Q: The target is a bacterial DUF7508 domain-containing protein, or possibly one domain of it, and the binder is an antibody Fv, numbered sequentially along each chain.

Target sequence: MALDQTWEFTALMVASAPGEPGVYALWEKGDLIYYGAALGGTMTIRSRLGDHFSGRDGACTVRATHYSWELSLDPKAREAALLDEYRAAHHRLPRCNAKAA

Starting binder: VH: QVQLQQSGPELVKPGASVKISCKASGYDFILSEMNWVKQRPGQGLEWIGRIILIFGTINYSEKFKGKATLTADKSSSTAYMHLSSLTSVDSAVYFCARNALEYSTDFAMDYWGQGTSVTVSS VL: DILLTQSPAILSVSPGERVSLSCRASQSVDDFLHWYQQRTNGSPRPLIKYASTLLSGIPSRFSGSGSGTDFTLNINSVESEDIADYFCQQVYEEPFTFGAGTKLELK

Predicted starting complex, target first:
Amino acid sequence: MALDQTWEFTALMVASAPGEPGVYALWEKGDLIYYGAALGGTMTIRSRLGDHFSGRDGACTVRATHYSWELSLDPKAREAALLDEYRAAHHRLPRCNAKAA
Amino acid sequence: QVQLQQSGPELVKPGASVKISCKASGYDFILSEMNWVKQRPGQGLEWIGRIILIFGTINYSEKFKGKATLTADKSSSTAYMHLSSLTSVDSAVYFCARNALEYSTDFAMDYWGQGTSVTVSS
Amino acid sequence: DILLTQSPAILSVSPGERVSLSCRASQSVDDFLHWYQQRTNGSPRPLIKYASTLLSGIPSRFSGSGSGTDFTLNINSVESEDIADYFCQQVYEEPFTFGAGTKLELK
């Protein structure tokens, strides 16, 4: 499915991410480390991934090795659902979401 | 071989502006970021900001917002820093320094220009 | 802004001595700390990235250690070419601040 397809977290691949609203995941090797949302307007999956890549959203997500994305008309609700599902399965937030909290 | 060639020294009066250039060669200018750093005796090194060419983003240290403006010309592989409304505290050596941006963990400023001396004299 | 405090400000040494230069951060920067060397009238050059990773072309007498708030740059046996200023930089959060430096000089 969409978030199962991963791409290398490189400058070129991040620049090729969708300029669209949606949700995204960051992975350190095989470990999911962050869920995020791009709410629309100037905030796109591409722009949010670029912010993480360049360290604008903190050092934790700079360690990402791969990313995935899913287009969404309601990114905030979709992100909340992904975080709820993760918390139910793991009894914690992903580590870079927890560090942001 | 990576080279960053900066423009020559500037001697200017208070209130003037300067534009420092940093011409890059020997690497993919688009797949990099250009940082700018100020060095004054006794003040150490100060990060001014960066321009990230492939993302089209510019980030400034809050201290330098309104003082510095960063631009780049992709066709000539040249980065620029414009410093406005100069006063004596702006007298310094200014460096450009690049990071290669293949991976997000490529954050060391690995190549630096030779520095541009700016002297603000009344 | 994250403050980096380097000590000592000046260190006088003889060739062959082992030296340790300290960098302390005002808050944790994990391992997001780099070390640079700047010789007189020269530009800075990186030595160590991410606290402990030696960059290509840098002599093995240089090493780095630490994480969180306390970091150390070591020079195992100082050579005359090592006389320079040494700066730490954090890249944990913007602005990416530098320490004030340690001047390494000959006795």

Where is the site?

A: It is largely helical, spanning target Phe9 to Ala15, Gly50 to Arg63, and Lys99. It offers nonpolar surface around Leu12, Phe53 and Val62, and positive charges at Arg56, Arg63 and Lys99. Every structure and effect described here is a computed prediction, not a measurement.

Q: Is any binding benefit predicted from heavy-chain p.Leu31Met + p.Ile52Ala + p.Phe55Ala + p.Phe107Trp?

A: None. It's a large predicted liability, with no reliable pose. Originally, heavy-chain Leu31 touches target Leu12, Ile52 grazes target Ser54, Phe55 covers target Ala11, Val14, Gly50 and Phe53, and Phe107 meets target Ser54 and Val62. Alanine may leave a hollow and tryptophan may crowd, but their effects can't be separated.

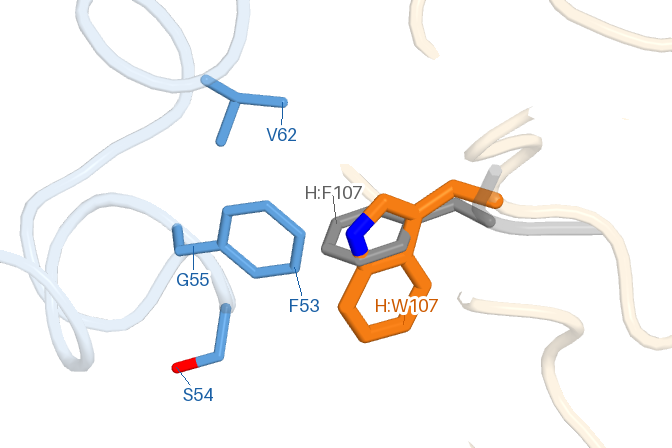
Heavy-chain p.Phe107Trp is laid onto the earlier pose near target Phe53, Ser54 and Val62, with the old side chain gray, the new orange and the target blue. Each close-up shows one of several predicted models, with close polar atoms joined by dashes; the text counts only contacts that most of the models share.

Q: Does heavy-chain p.Phe55Leu + p.Glu102Phe + p.Ser104Gly with light-chain p.Asp30Phe weaken or strengthen predicted binding?

A: It weakens it greatly, leaving the pose uncertain. The edits remove the heavy-chain Phe55 ring, the Ser104 side chain beside target Phe9, Phe53 and Val62, and light-chain Asp30's salt bridge to target Lys99. Heavy-chain Glu102 bonds to target Ala11 through its backbone, which phenylalanine could in principle still do.

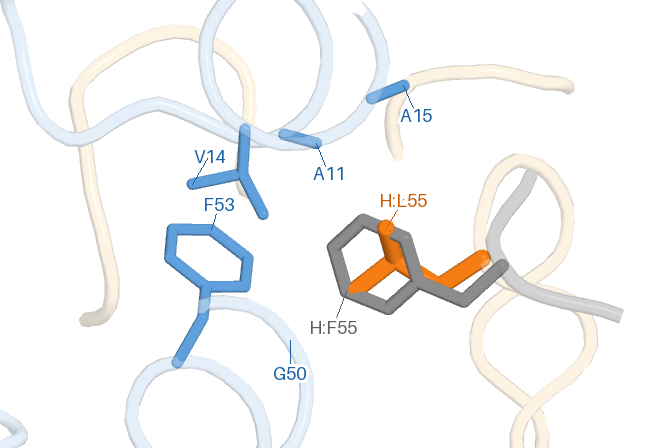
Heavy-chain p.Phe55Leu is shown with target Ala11, Val14, Ala15, Gly50 and Phe53.

Q: Evaluate heavy-chain p.Arg50Ser + p.Leu101Phe + p.Ser104Ala with light-chain p.Asp30Asn: better, worse or equivalent?

A: A worse binder, as modelled. Heavy-chain position 50 trades a hydrogen bond to the target Ser54 backbone for one to target Arg56. Heavy-chain Ala104 keeps serine's packing but has no hydroxyl for the target Val62 backbone, and neutral light-chain Asn30 lets go of target Lys99. These losses may outweigh heavy-chain Phe101 reaching target Ser54 as well as Phe53, and heavy-chain Glu33 pairing with target Arg56.

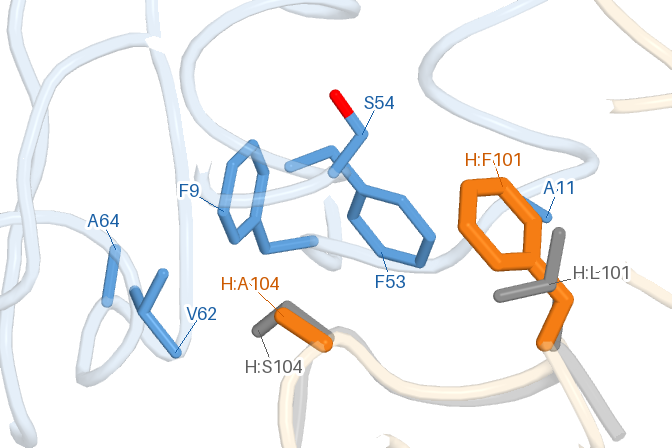
Heavy-chain p.Ser104Ala + p.Leu101Phe is shown with target Phe9, Phe53, Ser54 and Val62.

Q: Is heavy-chain p.Ile52Gln + p.Leu101Tyr + p.Ser104Phe + p.Phe107Leu predicted to be better, worse or the same as the current lead?

A: Far worse, with no dependable pose. Heavy-chain Leu101 and Ser104 both lie against target Phe53, so two new rings might overcrowd that spot. The edits at heavy-chain 52 and 107, both beside target Ser54, can't be judged separately.

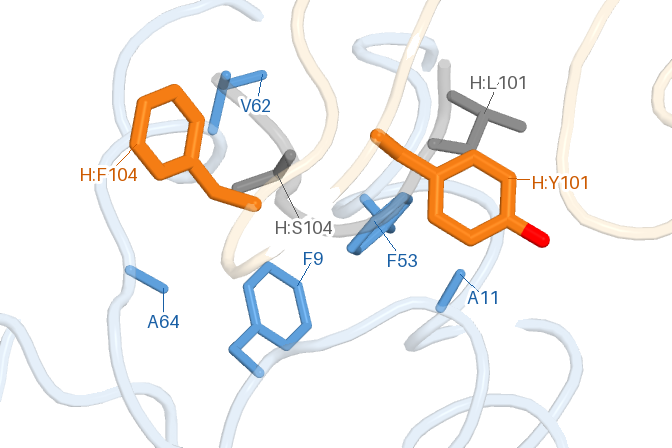
Heavy-chain p.Ser104Phe + p.Leu101Tyr is laid onto the earlier pose near target Phe9, Phe53 and Val62.

Q: Does heavy-chain p.Arg50His + p.Leu101Glu + p.Phe107Met with light-chain p.Asp31Leu leave the target more firmly bound?

A: No, much less firmly in the prediction, and the pose is unresolved. Heavy-chain Glu101 puts a charge where leucine meets nonpolar target Phe53, and His50 may be too short to reach the target Ser54 backbone. Light-chain Leu31 can't keep aspartate's salt bridge with target Arg63. Any of these could contribute.

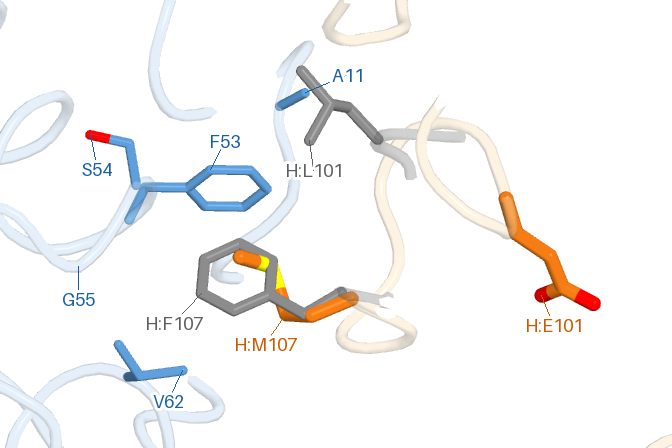
Heavy-chain p.Phe107Met + p.Leu101Glu is laid onto the earlier pose near target Phe53, Ser54 and Val62.

Q: Tell me plainly whether heavy-chain p.Glu102Val + p.Phe107His with light-chain p.Asp30Glu + p.Tyr92Leu helps or harms.

A: It harms predicted binding badly, and no convincing pose emerges. Heavy-chain His107 is more polar than the ring it replaces beside target Val62, and light-chain Leu92 removes a ring from target Ala59. Light-chain Glu30 keeps the charge suited to target Lys99, so the cause is unclear.

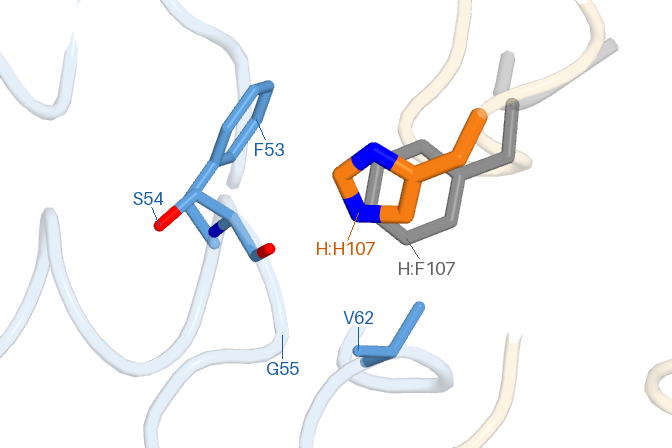
Heavy-chain p.Phe107His is laid onto the earlier pose near target Phe53, Ser54 and Val62.

Q: Any expected benefit from heavy-chain p.Ile30Leu + p.Leu101Val + p.Ser104Thr + p.Thr105Pro?

A: None. It's a major predicted liability, without a trustworthy pose. Heavy-chain Ile30 has no steady contact to lose and Thr105 only brushes target Val62. Branched residues at heavy-chain 101 and 104, plus a rigid proline, may reshape the loop facing target Phe53.

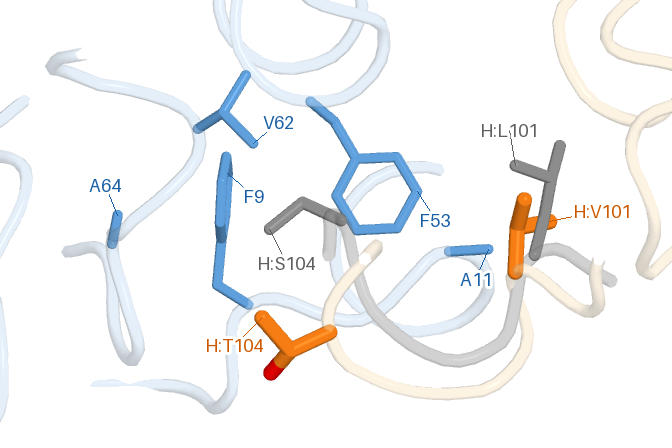
Heavy-chain p.Ser104Thr + p.Leu101Val is shown with target Phe9, Phe53 and Val62.

Q: Does heavy-chain p.Phe107Leu with light-chain p.Phe32Tyr weaken or strengthen modelled binding?

A: It weakens it sharply, and the pose is uncertain. Light-chain Phe32 nestles against target Ala59, Val62 and Arg63, where an added hydroxyl might not fit. Heavy-chain Leu107 also takes a ring away from target Val62. The starting design remains the current lead.

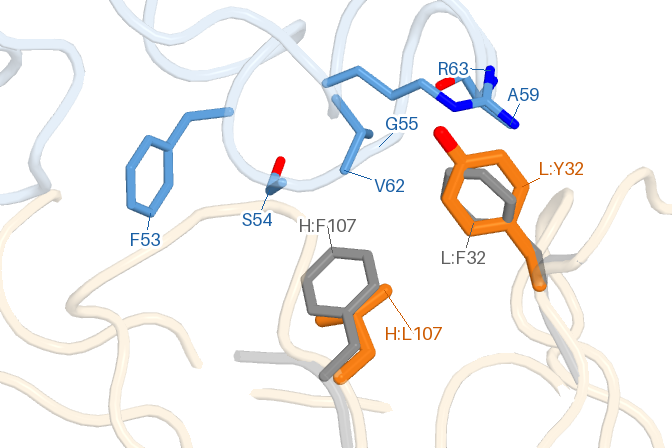
Light-chain p.Phe32Tyr and heavy-chain p.Phe107Leu are laid onto the earlier pose near target Ser54, Ala59, Val62 and Arg63.

Q: Evaluate heavy-chain p.Asn59Tyr + p.Phe107Leu: better, worse or equivalent?

A: A better binder by prediction, and both edits enter the current lead. Heavy-chain Tyr59 lies against target Arg56 as asparagine does, but an aromatic face may suit arginine better. Heavy-chain Leu107 makes no steady contact, so the old ring seems dispensable. That points to light-chain Tyr32 in the previous step, unless heavy-chain Tyr59 is compensating here.

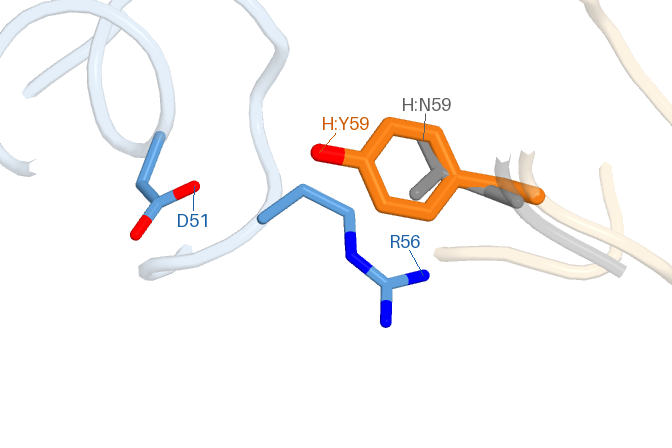
Heavy-chain p.Asn59Tyr is shown with target Asp51 and Arg56.

Q: Is heavy-chain p.Phe29Leu + p.Tyr59Asn + p.Ser104Thr + p.Thr105Val better, worse or the same as the current lead?

A: Far worse, as computed. Heavy-chain Thr104 only grazes target Phe53, losing serine's packing on target Phe9 and Val62 and its hydrogen bond, perhaps because the extra methyl fits poorly. Heavy-chain Val105 adds target Phe53 to its Val62 contact, Asn59 still meets target Arg56, and position 29 stays off the interface. Light-chain Asp30, paired with target Arg63 in the current lead, switches to Lys99.

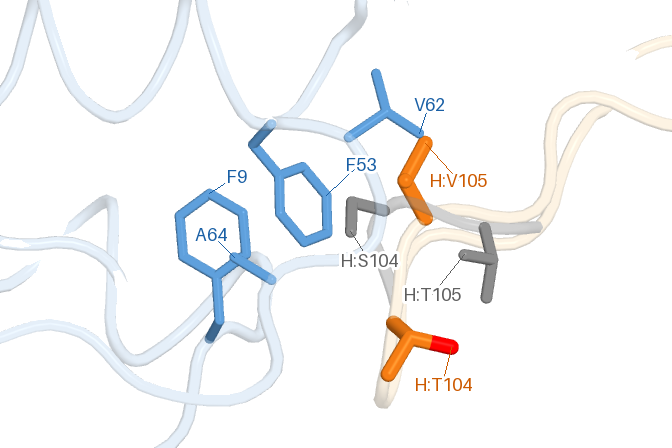
Heavy-chain p.Ser104Thr + p.Thr105Val is shown with target Phe9, Phe53 and Val62.

Q: I'm curious whether heavy-chain p.Tyr59Gly + p.Thr105Ser holds the target more firmly.

A: No, less firmly in the prediction. Heavy-chain Gly59 has almost no contact with target Arg56, while Ser105 moves from target Val62 to Phe53 and hydrogen-bonds to its backbone. Heavy-chain Phe55 shifts from target Ala11 to Ala15, Glu102 loses its bond to target Ala11, and Ser104 leaves target Phe9. In this setting, the new bond apparently doesn't cover the losses.

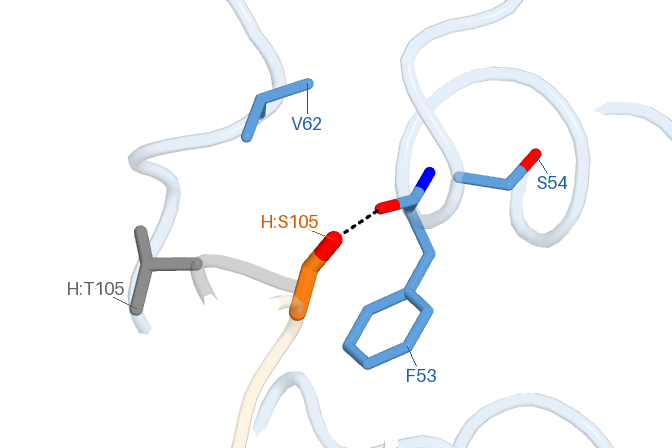
Heavy-chain p.Thr105Ser is shown with target Phe53, Ser54 and Val62.

Q: Does heavy-chain p.Glu33Ala + p.Leu101Met + p.Thr105Ile + p.Ala108Val help or harm?

A: It helps predicted binding, and this becomes the current lead. Flexible heavy-chain Met101 keeps the target Phe53 contact, and Ile105 moves from target Val62 onto Phe53 and Ser54, plausibly improving nonpolar packing. Heavy-chain Ile52 settles on target Ser54 and Tyr59 hydrogen-bonds to target Asp51, while positions 33 and 108 make no steady contact. The previous step's shifts at target Phe9, Ala11 and Ala15 recur, so they alone are unlikely to explain that setback.

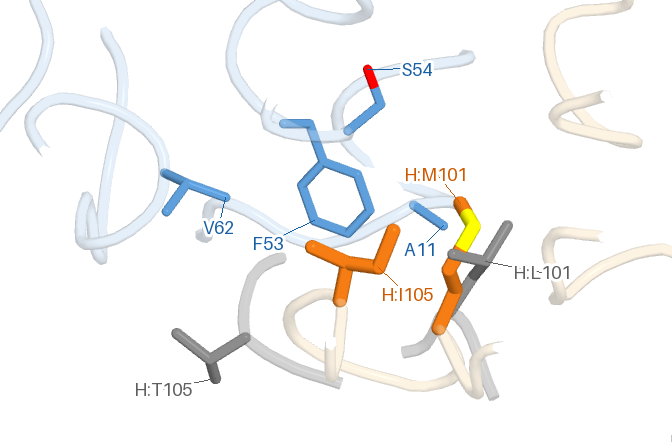
Heavy-chain p.Thr105Ile + p.Leu101Met is shown with target Phe53, Ser54 and Val62.

Q: Any binding benefit from heavy-chain p.Ile30Leu + p.Tyr59Gly + p.Ile105Ser with light-chain p.Val91Ala?

A: Yes, a predicted benefit, and all are carried into the current lead. Heavy-chain Ser105 adds a hydrogen bond to the target Phe53 backbone, and Met101 now reaches target Ser54, which isoleucine vacates. Heavy-chain Gly59 gives up hydrogen bonds to target Asp51 and Ser54 and most contact with Arg56. Heavy-chain Leu30 and light-chain Ala91 have no steady contact. The same glycine and serine fared worse earlier, so the surrounding residues seem to matter, in ways the contacts don't fully explain.

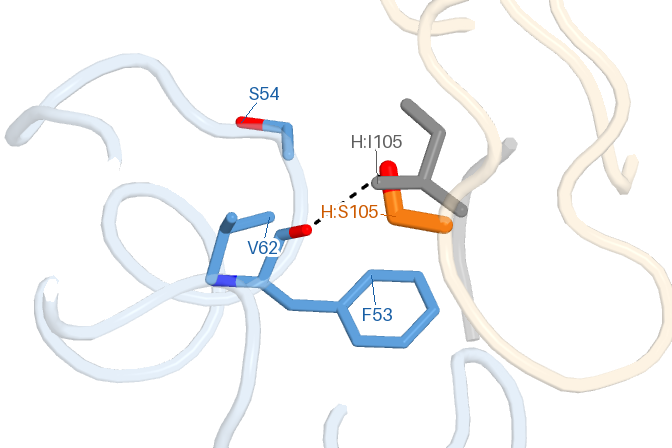
Heavy-chain p.Ile105Ser is shown with target Phe53, Ser54 and Val62.

Q: Does heavy-chain p.Ile54Thr + p.Gly59Glu weaken or strengthen predicted binding?

A: It weakens it greatly. Heavy-chain Ile54 covers target Ala11, Leu12 and Ala15, whereas the smaller, polar threonine touches only Ala11. Heavy-chain Glu59 forms a salt bridge with target Arg56, but light-chain Glu94 loses its own. Nonpolar packing thus appears to be sacrificed for a mere exchange of charge partners.

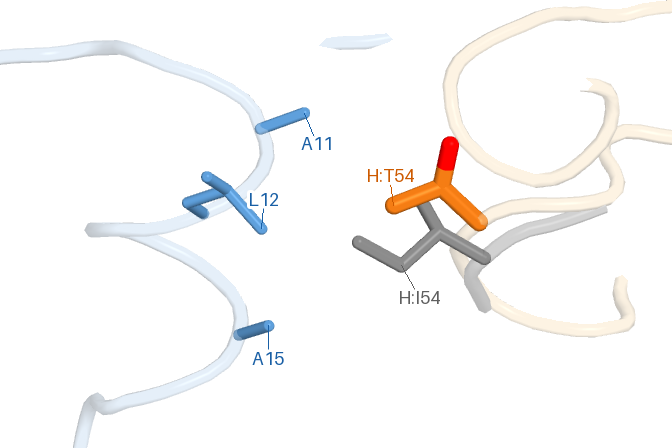
Heavy-chain p.Ile54Thr is shown with target Ala11, Leu12 and Ala15.

Q: Evaluate light-chain p.Asp30Leu + p.Asp31Phe: better, worse or equivalent?

A: A much worse binder by prediction, with no reliable pose. These aspartates pair with target Lys99 and Arg63 respectively. Nonpolar replacements can't balance those charges, which likely explains the loss.

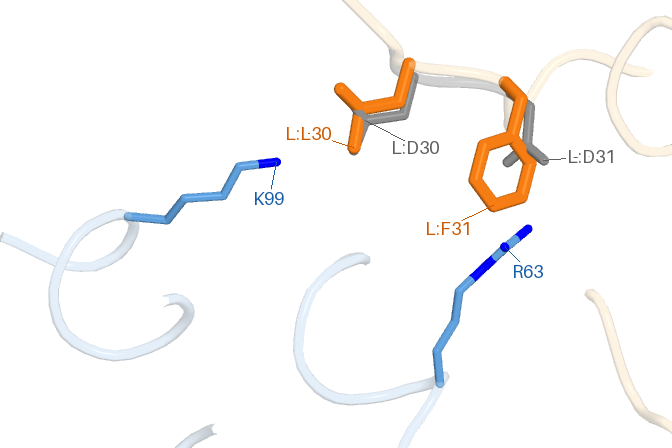
Light-chain p.Asp31Phe + p.Asp30Leu is laid onto the earlier pose near target Arg63 and Lys99.

Q: Is light-chain p.Asp31Gly + p.Tyr92His better, worse or the same as the current lead?

A: Worse, as modelled. Light-chain His92 keeps tyrosine's packing on target Ala59 and adds a backbone hydrogen bond to it. Light-chain Gly31 loses the salt bridge to target Arg63, probably the greater effect.

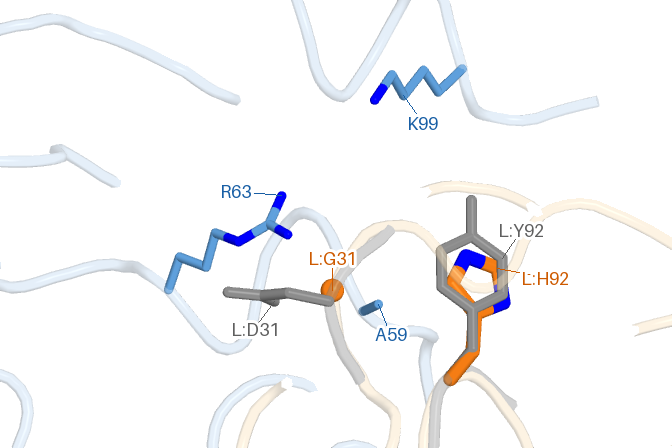
Light-chain p.Tyr92His + p.Asp31Gly is shown with target Ala59, Arg63 and Lys99.

Q: Which design is best overall?

A: The one from step 13, predicted to bind far better than the start, with a confidently modelled interface. It carries heavy-chain p.Ile30Leu + p.Glu33Ala + p.Asn59Gly + p.Leu101Met + p.Thr105Ser + p.Phe107Leu + p.Ala108Val and light-chain p.Val91Ala.

Final binder: VH: QVQLQQSGPELVKPGASVKISCKASGYDFLLSAMNWVKQRPGQGLEWIGRIILIFGTIGYSEKFKGKATLTADKSSSTAYMHLSSLTSVDSAVYFCARNAMEYSSDLVMDYWGQGTSVTVSS VL: DILLTQSPAILSVSPGERVSLSCRASQSVDDFLHWYQQRTNGSPRPLIKYASTLLSGIPSRFSGSGSGTDFTLNINSVESEDIADYFCQQAYEEPFTFGAGTKLELK

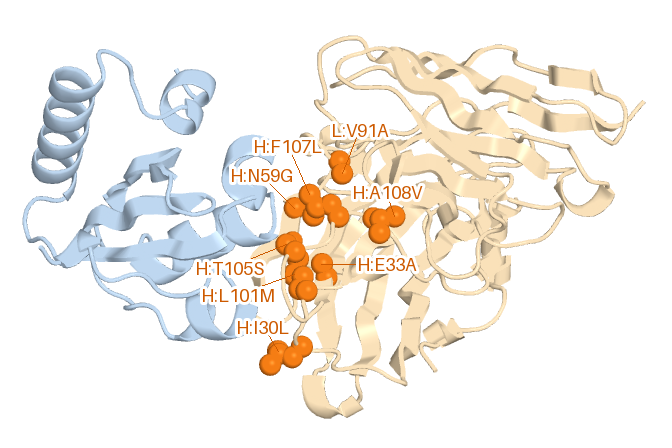
The final complex shows the target in pale blue, the binder in pale orange and the side chains that differ from the start as orange spheres.

Q: What does this target want from a binder?

A: The predictions favor nonpolar side chains at heavy-chain Leu31, Ile54 and Phe55 over target Ala11 to Ala15, with the ring also reaching target Phe53. Around target Phe53 and Ser54, they favor packing from heavy-chain Ile52 and Met101, and hydrogen bonds to the target backbone from heavy-chain Arg50 and, in the final setting, Ser105. Light-chain Phe32 and Tyr92 supply rings against target Ala59, with the former also covering Val62 and Arg63. Acidic light-chain Asp30, Asp31 and Glu94 match target Lys99, Arg63 and Arg56.

Edits always come in groups, so single-position advice is inferred. The predictions disfavor shrinking heavy-chain Ile54 or Phe55, replacing heavy-chain Ser104, adding a hydroxyl to light-chain Phe32, competing with light-chain Glu94 for target Arg56, and removing the light-chain aspartates' charges.